Designing a minibinder against a penicillinase repressor

A tryptophan on a loop near the target's C-terminus stands out in a site made mostly of helices. The target is a penicillinase repressor from Pirellulaceae, possibly one domain of it, and the binder has 64 residues in three helices. All structures and binding effects here are computed, not measured.

Target: MENLTPAELSLLRELWKRESASIRDLSEAIYASSTDSKTAAVSKLLQRMTAKGFVVCRRDDRPHLYVAAMSEQEYVQRQLQGLADQHCDGKLAPLATTLVQTKGFNQRQRRQLRDLIHRLWPDEADEGKGGDNDD

Starting binder: MSKKKRKKAAKALTKFAKELKSGGIDPFDLLMLIIEMAANKDDEDAYEIYRPVVYFVDDDDDDD

Predicted starting complex, target first:
Amino acid sequence: MENLTPAELSLLRELWKRESASIRDLSEAIYASSTDSKTAAVSKLLQRMTAKGFVVCRRDDRPHLYVAAMSEQEYVQRQLQGLADQHCDGKLAPLATTLVQTKGFNQRQRRQLRDLIHRLWPDEADEGKGGDNDD
Amino acid sequence: MSKKKRKKAAKALTKFAKELKSGGIDPFDLLMLIIEMAANKDDEDAYEIYRPVVYFVDDDDDDD
């Protein structure tokens, strides 16, 4: 699984904000500068991100515009699955268990977790398996 | 999963959350998202999340 560096993630965040951007725009956003050295650095980062599948270049536009190949939520979900693959044999449940057991959450957060679980699985405990049978 | 592996996973998740912090995502937000991801996949892993989270929420009074 290919991961983004902090600099690459910063570029991707700008693309999510802007929908598309030129190298100059990205260089100004990230480095407050669009000198030749900064734009060259951004260009190299974009090349790596394109190769990893995170960015697409619109080649017919002038200047060339880059767009994110996925939404922020898709990115975060892919990274979480990657962490599960690396540390938890691909399973999401141990990843969640690990976070719960770090004891970092206050009473309000625990109530939110309870609320979320009830919202996501409102009828799953009642249905068990089987569901509608002969009716 | 060993205590050492669990600690490594927690550290990796926290590091990832820090990288996303400029977007406002912290470890609790990641936990909520992981739970939603498991629920949306509609697989057996969803039940493996349900039990430890319910246990954590119900049993926290005894820890103190």

Each round mutates the parent, the best binder so far.

1. Problem: What follows from A39->W in helix 2 and D61->P in the tail? Solution: The modelled interaction gets stronger, and both mutations are kept. W39 lies against target L120 and W121, as alanine did, while position 61 makes no lasting contact. A larger nonpolar surface or a stiffer tail could be responsible.

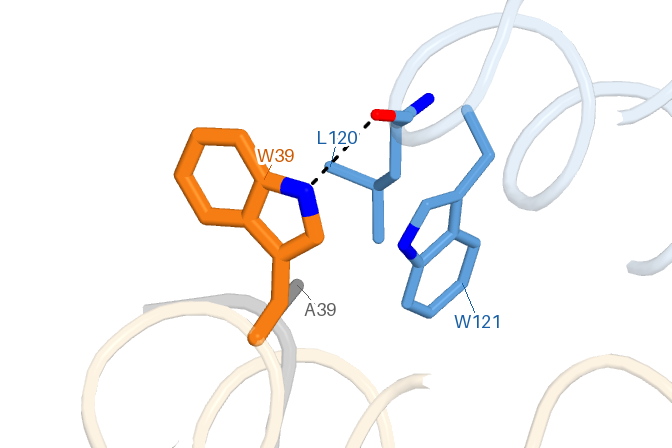
A39->W beside target L120 and W121, with the old side chain gray, the new one orange and target residues blue. Here and below, any dashes link polar atoms that lie close in one sampled model; the discussion ignores those that don't recur across predictions.

2. Problem: How do N-terminal M1->R and helix 2's L30->V fare? Solution: The variant scores below the parent and is dropped. Arginine gives up methionine's packing on target C88 and P94, a plausible cost, although V30 settles against target L80 and L99, which leucine only grazed.

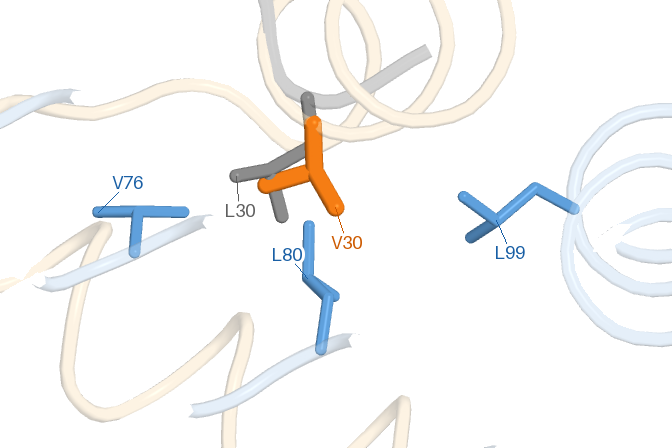
L30->V with target V76, L80 and L99.

3. Problem: What do I49->V and F56->Y do in helix 3? Solution: Predicted binding strengthens, making this the parent. Y56 retains the ring's contacts with target V100, F105, R110 and L113, and adds hydrogen bonds involving the F105 backbone, presumably through its hydroxyl, and R110. V49 adds target L92 to A93 and A96. Either mutation may contribute.

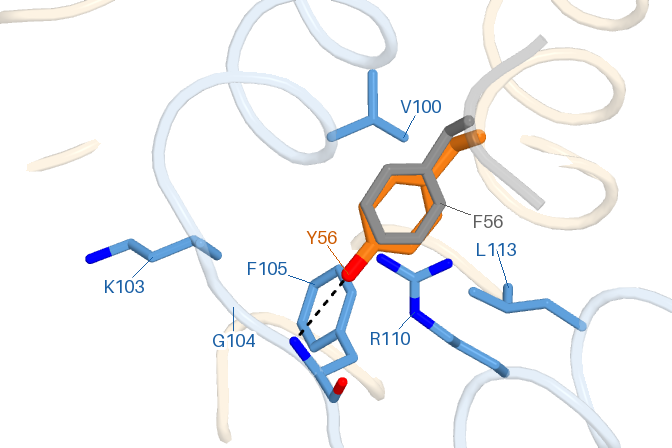
F56->Y with target V100, F105, R110 and L113.

4. Problem: What comes of A9->L and F16->L in helix 1? Solution: The result is about level, so the parent stays. L9 reaches beyond target H87 to C88, P94, L95 and T98, while L16 holds target Q79, L80 and L83 but loses V76. The wider packing brings no net advantage.

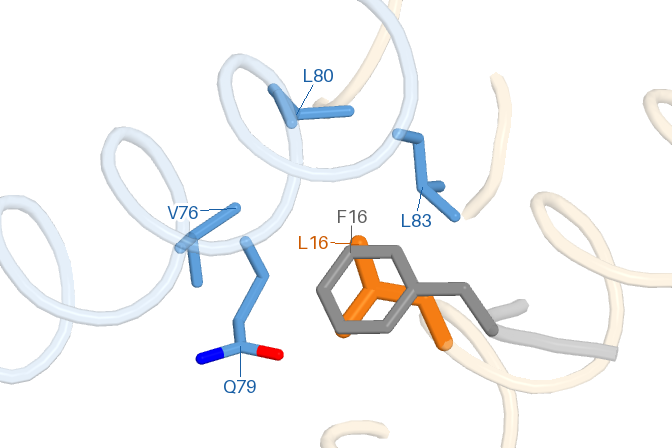
F16->L with target V76, Q79, L80 and L83.

5. Problem: What about P27->L in helix 2 with Y50->R in helix 3? Solution: The modelled interaction gets much weaker, and the pair is discarded. L27 adds target L99 to its K103 contact. However, R50 loses tyrosine's packing on target I117, W121, E124 and A125 and its hydrogen bonds to the backbone of the last two, probably the main cost.

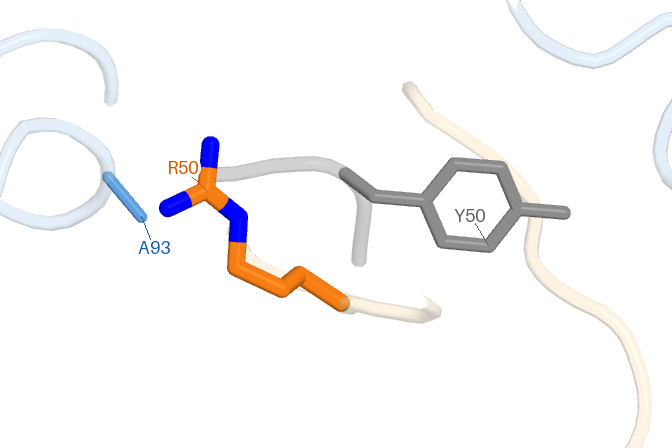
Y50->R near target A93, with the old binder laid onto the new pose.

6. Problem: How does the binder respond to A10->M and L20->I in helix 1, plus L30->F? Solution: It scores below the parent, which stays. M10 gains target T98, L99, T102 and K103, and F30 adds target V76. I20 exchanges target V76 and a backbone hydrogen bond to R13 for W16 and Y75. That exchange may hurt, but no mutation is isolated.

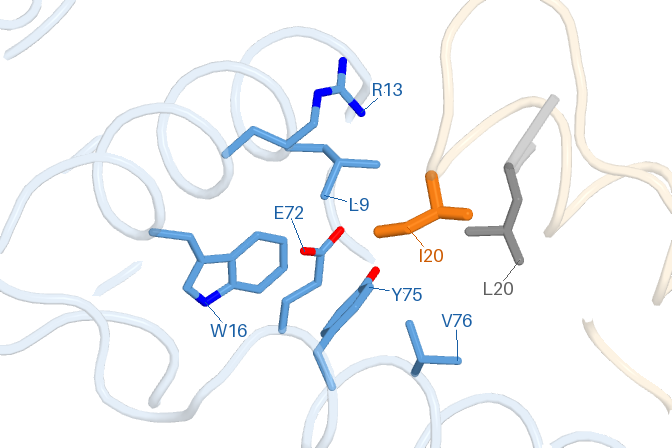
L20->I with target R13, W16, Y75 and V76.

7. Problem: Where do F28->A in helix 2 and E48->Y in helix 3 lead? Solution: The variant falls far below the parent and is rejected. F28 had covered target F105, Q109, Q112 and L113, whereas E48 merely brushed target A93. With no reliable placement predicted, contacts cannot tell which mutation matters.

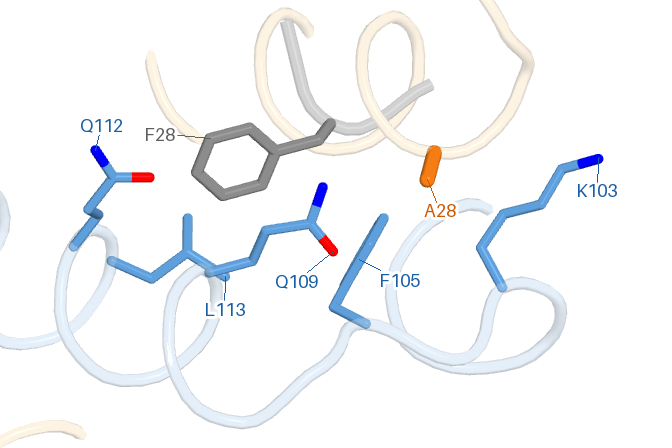
F28->A near target F105, Q109, Q112 and L113, with the variant laid onto the parent's pose.

8. Problem: What happens with A38->Q, W39->F and K41->F, all in helix 2? Solution: Predicted binding weakens sharply, and none is kept. In the parent, A38 skims target L92, W39 meets target L120 and W121, and K41 hydrogen-bonds to target Q81 and the G90 backbone. Crowding near L92 is conceivable, but the variant's position is too uncertain to tell.

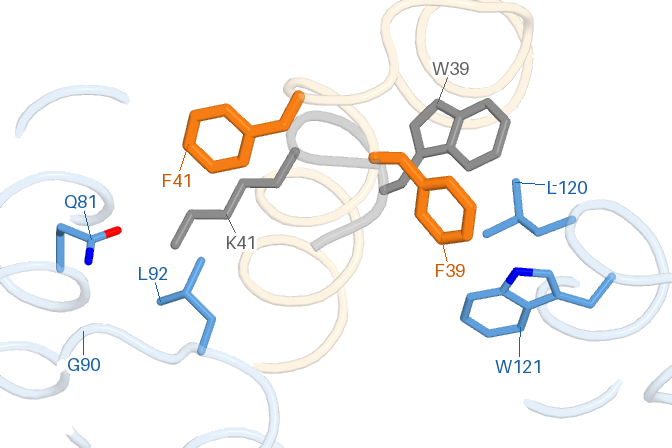
W39->F and K41->F with target Q81, G90, L92, L120 and W121.

9. Problem: How do the loop mutation I25->P and Y56->E compare with the parent? Solution: They score far below it and are dropped. P25 loses target E72. E56 keeps only target V100, shedding F105, R110, L113 and the hydrogen bonds. A carboxylate seems a poor substitute for a ring on this largely nonpolar patch.

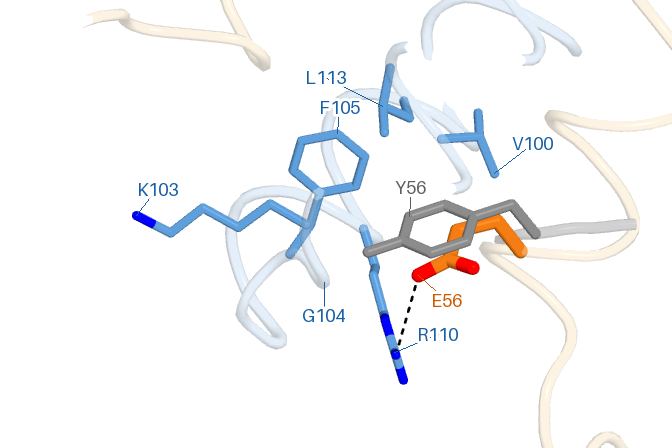
Y56->E with target V100, F105, R110 and L113.

10. Problem: What results from I35->V and M37->Y in helix 2, plus Y50->N? Solution: The modelled interaction gets far weaker, so the parent stands. The binder shifts, V35 loses target I117, and Y37 gives up target L80 while gaining a hydrogen bond to Q81. N50, like R50, finds no stable contact, again suggesting that the tyrosine matters.

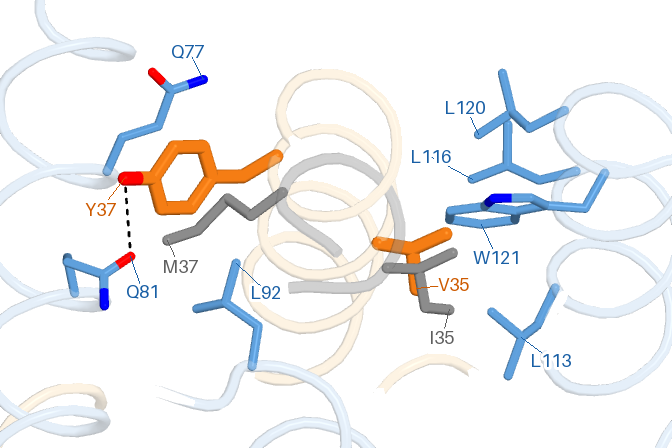
I35->V and M37->Y with target Q77, Q81, L92, L116 and W121.

11. Problem: What is the effect of L13->F, E19->D and L20->Y in helix 1? Solution: Predicted binding barely moves, and the parent remains. F13 trades target T98 and L99 for L80 and L83, and D19 loses a backbone hydrogen bond to target R13. Y20 adds target L9, E72 and Y75, hydrogen-bonding to E72. Gains and losses may cancel.

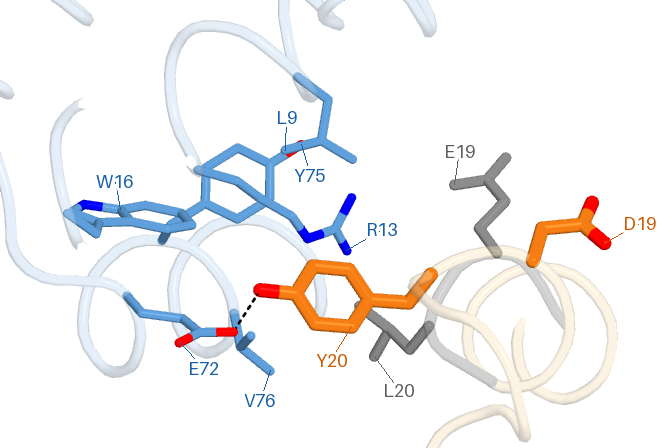
L20->Y and E19->D with target L9, R13, E72, Y75 and V76.

12. Problem: How does F16->L fare alongside K41->E? Solution: The variant roughly ties with the parent and is set aside. L16 again loses only target V76. E41 forfeits the hydrogen bonds to target Q81 and G90, so these appear dispensable.

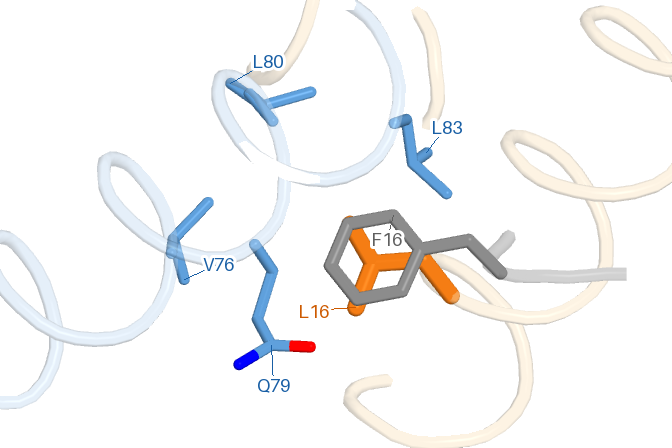
F16->L beside target V76, Q79, L80 and L83.

13. Problem: What do the loop mutation D26->T, F28->N and K41->V bring? Solution: The modelled interaction is essentially unchanged, and so the parent stays. T26 and V41 make no lasting contacts. N28 loses target L113 but keeps F105 and Q109 and hydrogen-bonds to Q112. The ring therefore looks replaceable, and its loss alone may not explain round 7.

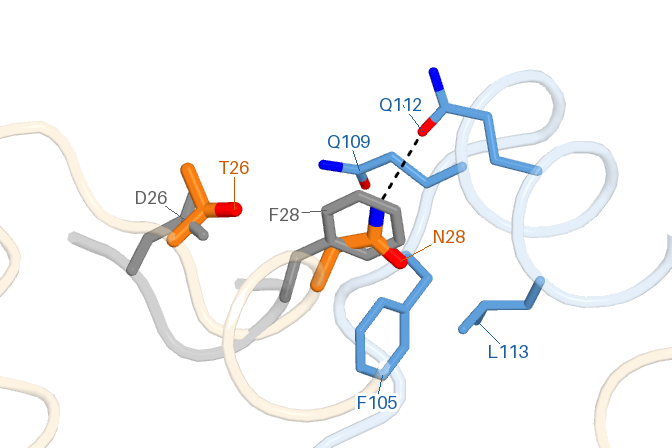
F28->N and D26->T with target F105, Q109, Q112 and L113.

14. Problem: What follows from E19->Y and helix 3's V57->D? Solution: The pair scores far below the parent and is discarded. Y19 keeps the backbone bond to target R13 and adds L9. D57 forms a salt bridge with target R114 but abandons packing on L113 and R114. The charge pair probably cannot repay that lost nonpolar contact.

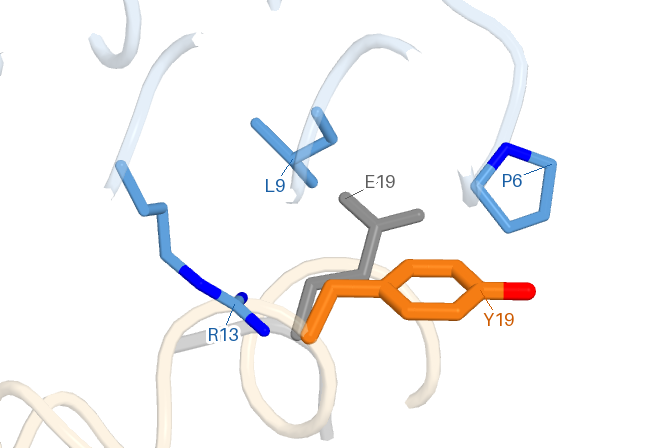
E19->Y near target P6, L9 and R13, with the old binder laid onto the new pose.

15. Problem: How do P27->L, W39->A and helix 3's P52->A perform together? Solution: The modelled interaction gets stronger, and all are carried forward. L27 adds target L99, while A39 still touches target L120 and W121, so tryptophan seems unnecessary. A52 hardly reaches target T97 and V100, though replacing proline may steady the helix. Credit cannot be divided, but L27's presence here points further to R50 in round 5.

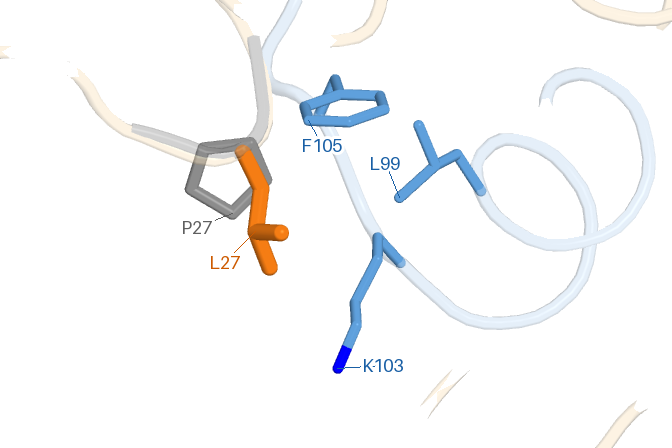
P27->L with target L99, K103 and F105.

16. Problem: What do A9->R, F16->W and helix 2's L33->K do? Solution: Predicted binding gets weaker, and they are dropped. R9 meets target C88 and P94, and K33 hydrogen-bonds to target Q73 while adding L80. W16 keeps target L80 and L83 but loses Y75, V76 and Q79. The larger ring may fit poorly, or the new charges may suit these nonpolar surroundings badly.

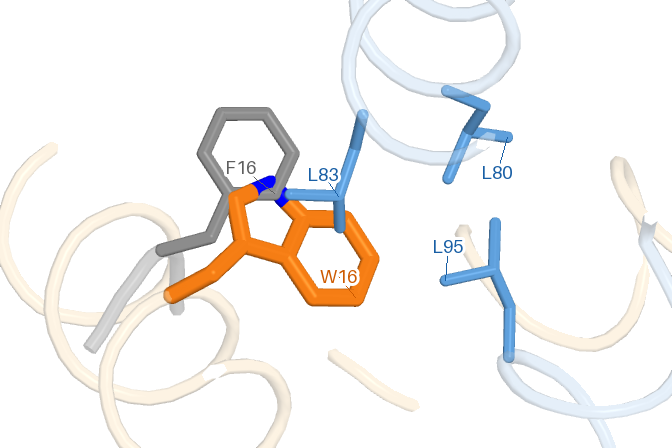
F16->W near target L80, L83 and L95, with the old binder laid onto the new pose.

The best design comes from round 15 and scores far above the start, with a confidently predicted interface. It carries P27->L, I49->V, P52->A, F56->Y and D61->P.

Final binder: MSKKKRKKAAKALTKFAKELKSGGIDLFDLLMLIIEMAANKDDEDAYEVYRAVVYYVDDDPDDD

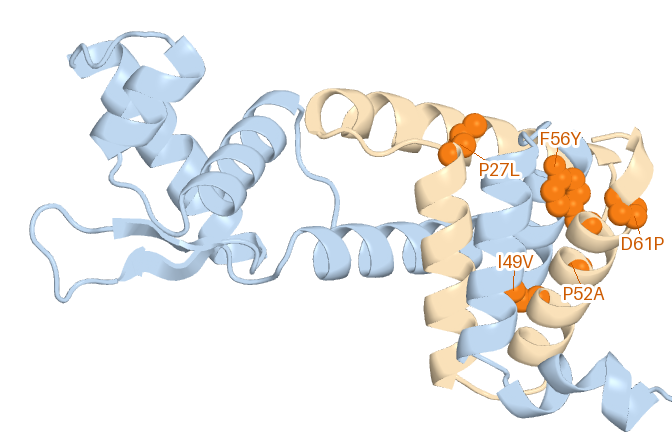
The final complex, with the target pale blue, the binder pale orange and side chains that differ from the start as orange spheres.

The predictions favor a broad nonpolar interface. Binder L13, F16, L27, L31, I34 and M37 cover the target surface around L80, L92, L95 and L99, while M32 and I35 meet target L116, though L31, M32 and I34 are never varied. In helix 3, they favor tyrosine at 50 against target I117 and W121, tyrosine at 56 against target V100, F105 and L113, and small nonpolar residues at 49 and 57. Both tyrosines combine packing with hydrogen bonds to the target backbone.

There appears to be room for leucine at binder position 16, asparagine at 28, alanine or tryptophan at 39, and glutamate or valine at 41. The predictions argue most against arginine or asparagine at 50 and acidic residues at 56 or 57, although each of these is seen only alongside other mutations.